# Reshaping a minibinder against a Heliomicrobium HPt domain

A histidine is the signature residue of HPt domains, which use it to relay phosphoryl groups in signaling. The target here was an HPt domain-containing protein from Heliomicrobium, possibly just one domain of it, and the binder was a helical minibinder of 76 residues. All structures and all changes in binding were predicted by computation, and none was confirmed by measurement.

Target sequence: MSFVLSEAAASLMLTPEEFREALAIFFEEAENTLAGIDEALPNGDGKALKALLHDLKGSAFNFRVDDVGEMARSLEACALSGDLEQICRELPNLRGELARIKALVDL

Starting binder sequence: MSEEEFARIVRVLSVALFDKNQKLRYHLSEGLLSEEEVFNKIVKAIMRLYKLPEEEAKEIARVHVKAMKAYIKAHQ

In silico complex, binder last:
Amino acid sequence: MSFVLSEAAASLMLTPEEFREALAIFFEEAENTLAGIDEALPNGDGKALKALLHDLKGSAFNFRVDDVGEMARSLEACALSGDLEQICRELPNLRGELARIKALVDL
Amino acid sequence: MSEEEFARIVRVLSVALFDKNQKLRYHLSEGLLSEEEVFNKIVKAIMRLYKLPEEEAKEIARVHVKAMKAYIKAHQ
Repeated sequence: MSFVLSEAAASLMLTPEEFREALAIFFEEAENTLAGIDEALPNGDGKALKALLHDLKGSAFNFRVDDVGEMARSLEACALSGDLEQICRELPNLRGELARIKALVDL
Repeated sequence: MSEEEFARIVRVLSVALFDKNQKLRYHLSEGLLSEEEVFNKIVKAIMRLYKLPEEEAKEIARVHVKAMKAYIKAHQ
């Protein structure tokens, strides 16, 4: 599952330039969601973590950022099982993938 | 703003706000939110995500609400 801007854009019936604009909005919303996760983790708020990770998963797949979607799916399962330490360990990988795609599309 | 740029922004926002628009359309069709309430929520989302004057954000929001109403009527 590798991100290709032109293929993702075409699947959404957008030009690559139009889709880049939509992705900018996705990244801003993703950062807001990640801030919520950072807040929920020290509180041990598993319900908030599950909801936030579920939202990030759905949004990532809708924007064809499938690797982030799969990571969010895995972390949602961790929240369901109560493995908050695993979330802490793996969240940097999710952030790294977001940053990689953002740089790839010149955002 | 040109007509071409306006149409372009409408297309991009239709994708970027897809999940929000689906939830708002459902609430509108079920009578859980009024048309005015839906319109105002879309305006806020546009203004937060774009640096647009409020009046331009409202024009874009009108297009989205019109599309929602047309969809609801077609699927009643």

At the start, the binder's first helix made most of the contacts. Its R8 and R11 formed salt bridges with target E21 and E18, respectively, and its D19 hydrogen-bonded to target N62. Binder V12, V15 and A16 lay across target L14, E18, E21, A22 and I25. From the second helix, binder L49 and Y50 leaned on target I25, while binder R48 paired with target E29.

Each variant was built on the best design so far and compared with it.

## A to L at position 16, D to T at position 19, Y to L at position 50

This variant ranked worse than the starting design, which was kept. Binder A16 had nestled against target A22 and I25, binder D19 had bonded to target N62, and binder Y50 had rested on target I25. The variant could not be placed reliably on the target. Leucine may have crowded the space alanine filled, but any of the swaps could have been responsible.

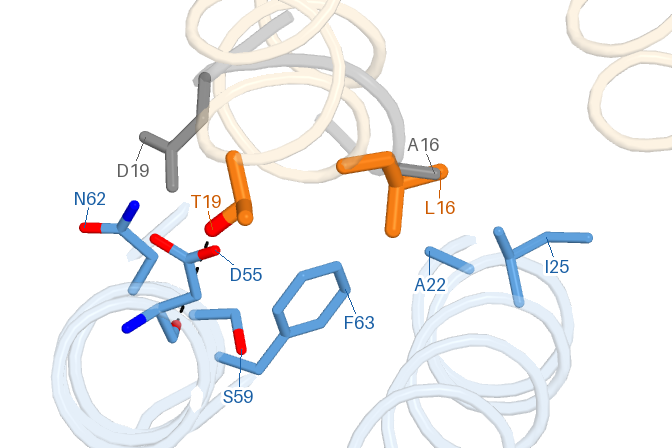
The swaps A to L at position 16 and D to T at position 19, with old side chains gray, new ones orange, and target residues including A22, I25 and N62 blue. Only one of the repeated predictions is pictured each time, with dashes for its possible hydrogen bonds; the description keeps to bonds found in a majority of the models.

## D to T at position 19, Y to I at position 50

Predicted binding was weaker with this pair, so the starting design stayed. No dependable pose emerged, even with binder A16 intact. Threonine lacks aspartate's charge and might not have reproduced its hydrogen bond to target N62, while isoleucine offered target I25 less surface than the tyrosine ring had.

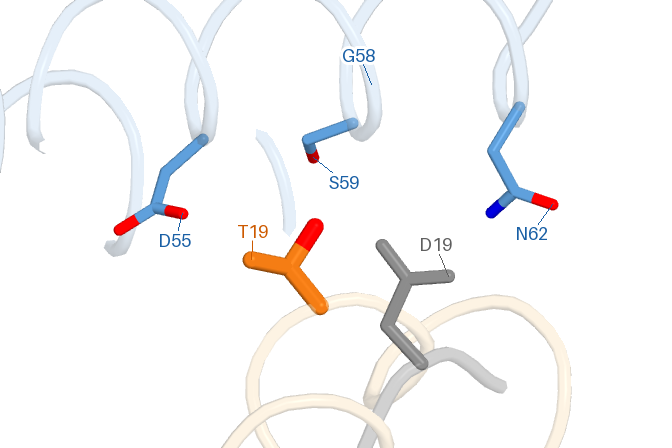
D to T at position 19, near target D55, G58, S59 and N62.

## F to Y at position 18, D to L at position 19

These swaps underperformed in silico and were dropped. In the binder's first helix, F18 had only grazed target N62, while D19 had hydrogen-bonded to it. The variant's placement was uncertain. A leucine side chain cannot make that bond, a plausible cost, though the added tyrosine hydroxyl may also have mattered.

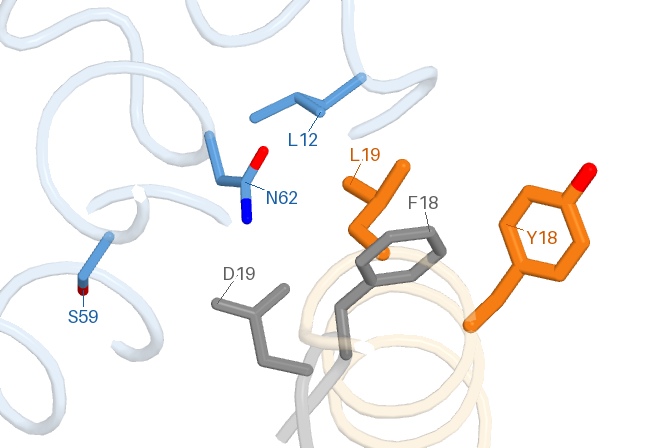
F to Y at position 18 and D to L at position 19, overlaid on the earlier pose beside target L12, S59 and N62.

## N to L at position 21

The swap was predicted to be tolerated, ranking about level with the starting design, which remained the best design so far. Binder N21, in the first helix, had no lasting contact with the target, so a nonpolar replacement had little obvious to gain or lose. The variant's pose was itself uncertain.

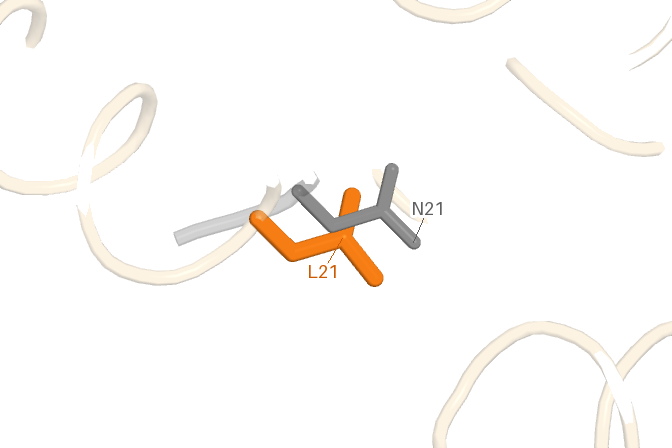
N to L at position 21, with no target residue near enough to be drawn.

## R to E at position 8

This charge reversal was predicted to boost binding, and the variant became the best design so far. Binder R8 had lain against target E18 and formed a salt bridge with target E21. The new E8 still touched target E18, but lost the bridge and brought two negative charges close together.

That local chemistry did not explain the gain, but the binder also shifted. Its V15 moved from target L14 to F63, its F18 settled against target N62, and its D19 gained a hydrogen bond to target S59, while its L49 lost its hold on target I25. Giving up the salt bridge may have let the helix find a better seat.

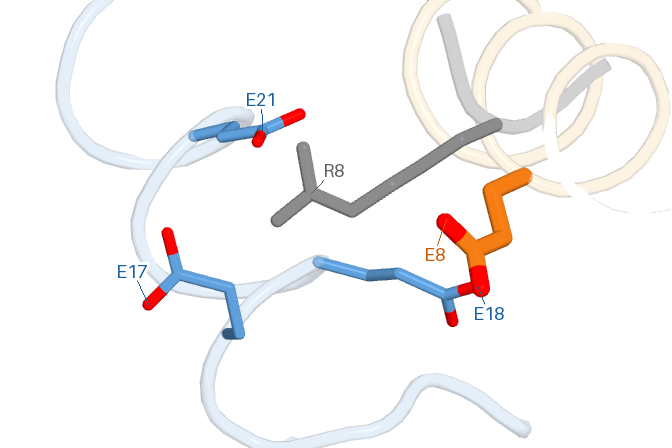
R to E at position 8, beside target E17, E18 and E21.

## Y to H at position 26

The variant ranked far worse and was set aside. Farther along the first helix, binder Y26 had hydrogen-bonded to target K50 and pressed against target A51 and H54. With histidine there, no credible pose was found. Because this swap came alone, it marked the tyrosine as important, probably for combining a broad ring with a far-reaching hydroxyl.

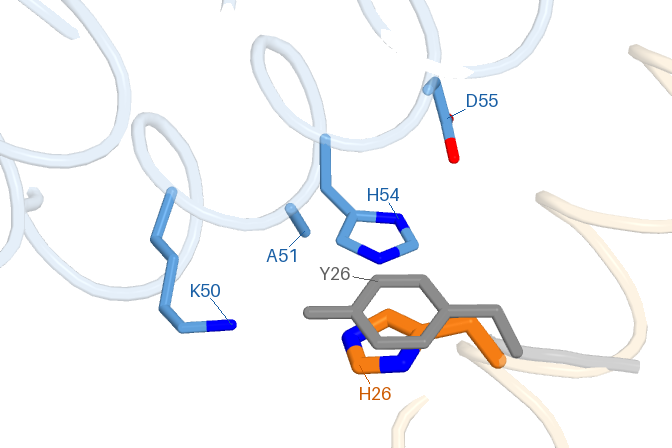
Y to H at position 26, overlaid on the earlier pose near target K50, A51, H54 and D55.

## V to H at position 12, D to T at position 19, K to P at position 23

The combination was predicted to be severely damaging and was discarded. Binder V12 had fitted among target E18, E21 and A22. Binder D19 had bonded to target S59 and N62 and touched F63, and binder K23 had lain along target D55 while bonding to S59. The variant had no trustworthy pose. Proline breaks helices, making it a strong suspect, although all three swaps altered contact residues.

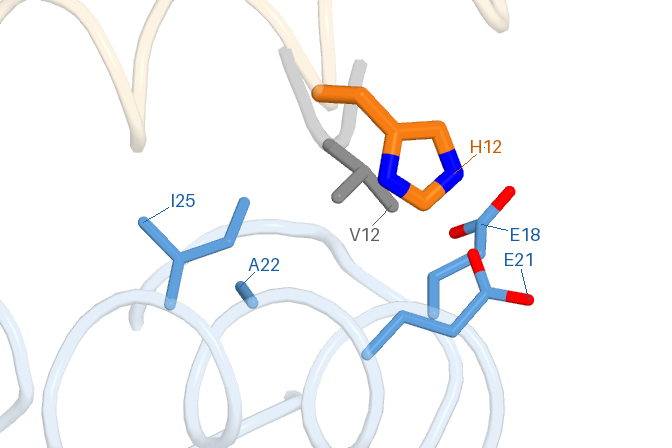
V to H at position 12, among target E18, E21, A22 and I25.

## K to N at position 20, L to F at position 49

Predicted binding was much weaker, and neither swap was kept. Binder K20 had formed a salt bridge with target E29, which a short, neutral asparagine cannot do. Binder L49 had merely brushed target I25, and a bulkier ring may have fitted poorly there. With the variant's position unresolved, neither explanation could be checked.

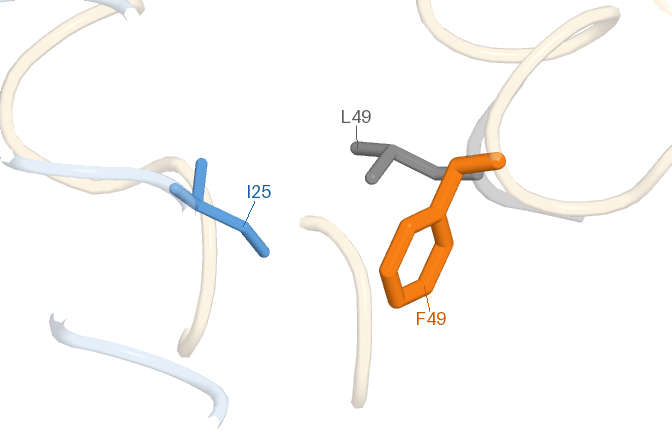
L to F at position 49, overlaid on the earlier pose next to target I25.

## A to V at position 16, E to Q at position 37

This pair ranked better, and both swaps joined E8 in the best design so far. Binder V16 rested on target I25, as alanine had. Position 37, in the binder's second helix, made no persistent target contact before or after. Valine may have filled the nonpolar space more fully, where the larger leucine tried earlier was perhaps too much. Removing a negative charge might also have helped against this acidic site, and the two effects were never separated.

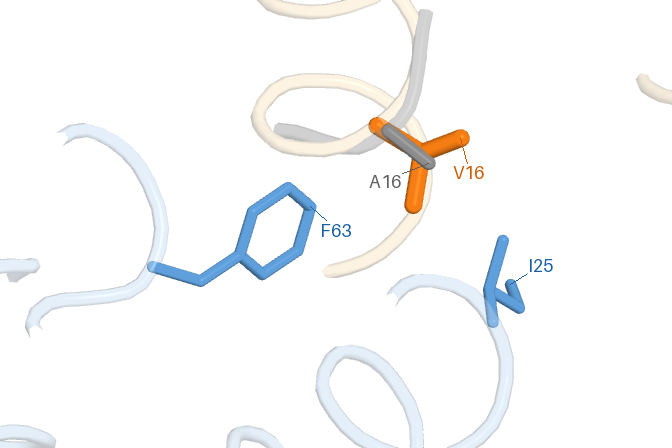
A to V at position 16, beside target I25 and F63.

## V to L at position 15, K to N at position 23

The variant underperformed by a wide margin in silico and was not carried forward. Binder V15 had sat against target F63, while binder K23 had contacted target D55 and S59. No convincing pose remained. Leucine may have been too long for its spot, and asparagine lacked lysine's reach and positive charge beside the aspartate.

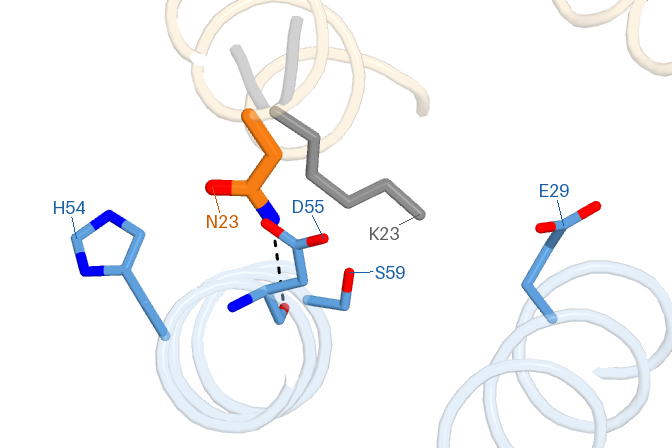
K to N at position 23, near target E29, H54, D55 and S59.

## L to E at position 32

This swap was predicted to diminish binding sharply, so leucine stayed. Binder L32, in the loop after the first helix, had lain against target K47. A glutamate beside a lysine might suggest a salt bridge, yet the variant could not be positioned with confidence. Leucine probably used the lysine's hydrocarbon stem as a packing surface, and it may also have supported the binder's loop.

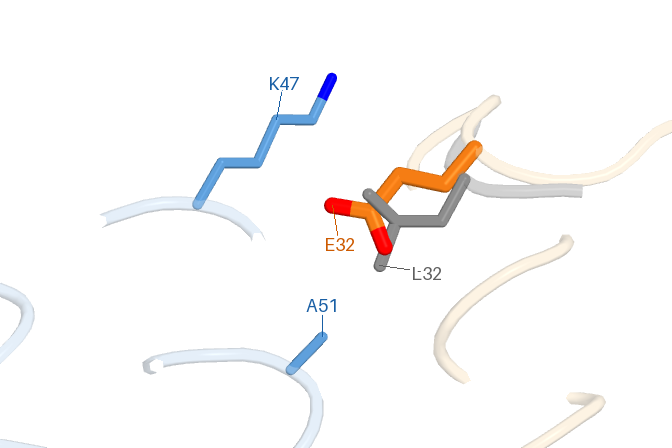
L to E at position 32, overlaid on the earlier pose near target K47 and A51.

## F to P at position 18, P to S at position 53

Together these ranked far worse and were rejected. Binder F18 had rested on target N62, whereas binder P53 sat in a loop without regular target contact. The variant's binding mode was unresolved. A proline within the main contact helix was the likelier cause, though losing the loop proline could have loosened the fold.

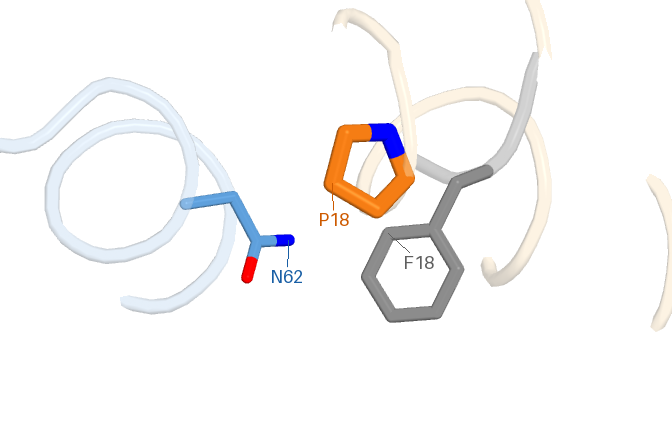
F to P at position 18, beside target N62.

## E to D at position 8, D to Q at position 19, L to I at position 32

Conservative as they looked, these swaps were predicted to be very damaging, and none was retained. Binder E8 had touched target E18, binder D19 had bonded to target S59 and N62, and binder L32 had leaned on target K47. No reliable pose was obtained. Glutamine's extra length may have misaligned the hydrogen bonds, but the changes of shape at the other two positions could also have contributed.

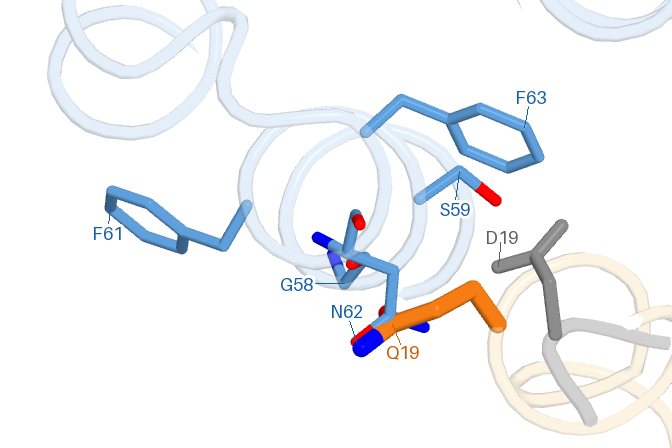
D to Q at position 19, overlaid on the earlier pose near target S59, N62 and F63.

## V to A at position 12, D to T at position 19, Y to W at position 26

Predicted binding was far weaker, leaving the best design so far unchanged. The variant lacked a well-defined pose, and each swap had a possible cost. Alanine offered target E18, E21 and A22 less surface than valine, and threonine again displaced the aspartate bonded to target S59 and N62. Tryptophan, like histidine before it, lacked the tyrosine hydroxyl that could reach target K50.

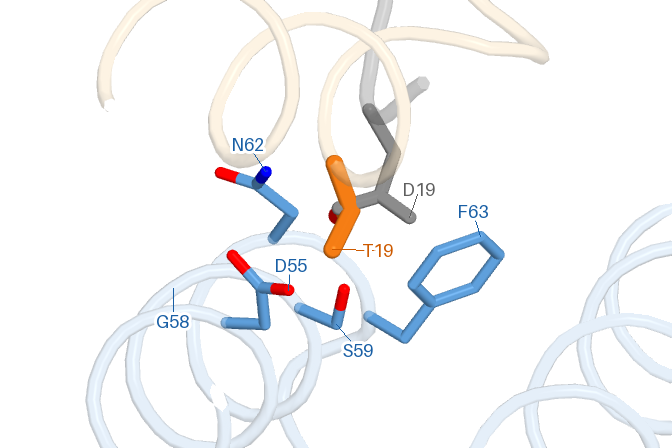
D to T at position 19, overlaid on the earlier pose near target S59, N62 and F63.

## V to I at position 12, L to G at position 13, I to Q at position 60

This variant greatly outperformed the best design so far in silico and replaced it. Binder I12 kept valine's partners, target E18, E21 and A22, and binder V15 regained contact with target L14. Binder positions 13 and 60, in the first and third helices, had no consistent target contact in either form.

Isoleucine's extra carbon may have tightened the fit, consistent with the poor showing of variants carrying small alanine or polar histidine there. The other swaps could have adjusted the binder's internal packing, however, so the credit belonged to all three together.

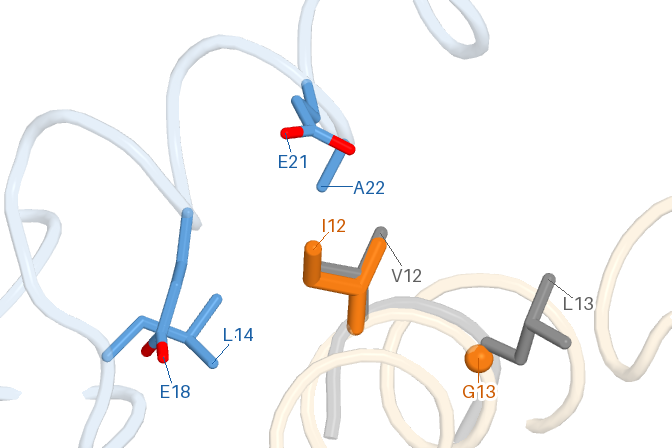
V to I at position 12 and L to G at position 13, near target L14, E18, E21 and A22.

## Q to N at position 22, R to E at position 48, M to I at position 68

These swaps ranked far worse and were not adopted. Binder Q22 had hydrogen-bonded to target N62, but the shorter asparagine held no stable contact. Binder R48 had by then formed a salt bridge with target E28, which vanished with glutamate. Position 68, in the binder's third helix, had no sustained target contact either way. The lost polar links offered a likely explanation, though no swap was tested alone.

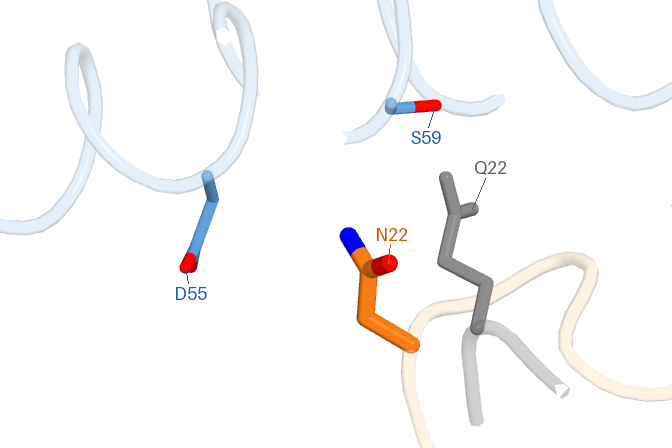
Q to N at position 22, with the old binder overlaid on the new pose near target D55 and S59.

## The final design

The overall best carried E8, I12, G13, V16, Q37 and Q60. It ranked far better than the starting design, and its interface was predicted with confidence.

Final binder sequence: MSEEEFAEIVRIGSVVLFDKNQKLRYHLSEGLLSEEQVFNKIVKAIMRLYKLPEEEAKEQARVHVKAMKAYIKAHQ

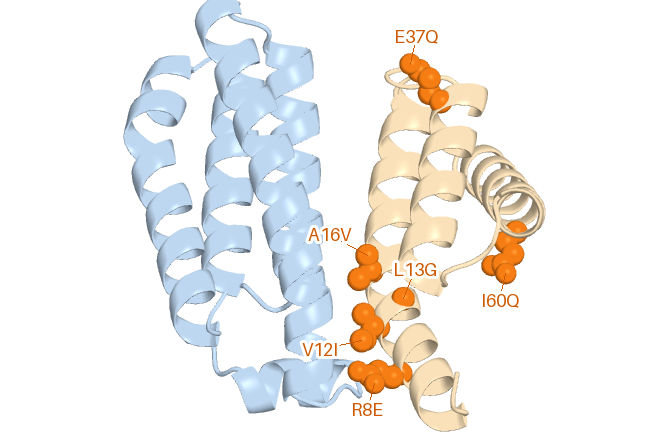
The final complex, with the target pale blue, the binder pale orange, and side chains that differ from the start as orange spheres.

## What this target wants from a binder

The predictions favored one long helix with compact, branched nonpolar side chains along its contact face. Binder I12 covered target E18, E21 and A22, binder V15 met target L12, L14 and F63, and binder V16 met target A22, I25 and F63.

Beside that patch they favored precisely sized polar groups. Binder D19 bonded to target S59 and N62, and binder Q22 also bonded to N62, against which binder F18 rested. Binder K23 and H27 engaged target D55. Every variant that replaced D19 ranked worse, although each carried other swaps. Single swaps gave clearer support for tyrosine at binder position 26, against target K50, A51 and H54, and for leucine at 32, against target K47.

Positive side chains at binder positions 11, 20 and 48 paired with target E18, E29 and E28, respectively. Charge matching was not a universal guide, since glutamate ranked above arginine at binder position 8 despite acidic neighbors. The predictions argued against prolines in the contact helix, shortened side chains at hydrogen-bonding positions, and trading an established nonpolar contact for a hoped-for salt bridge.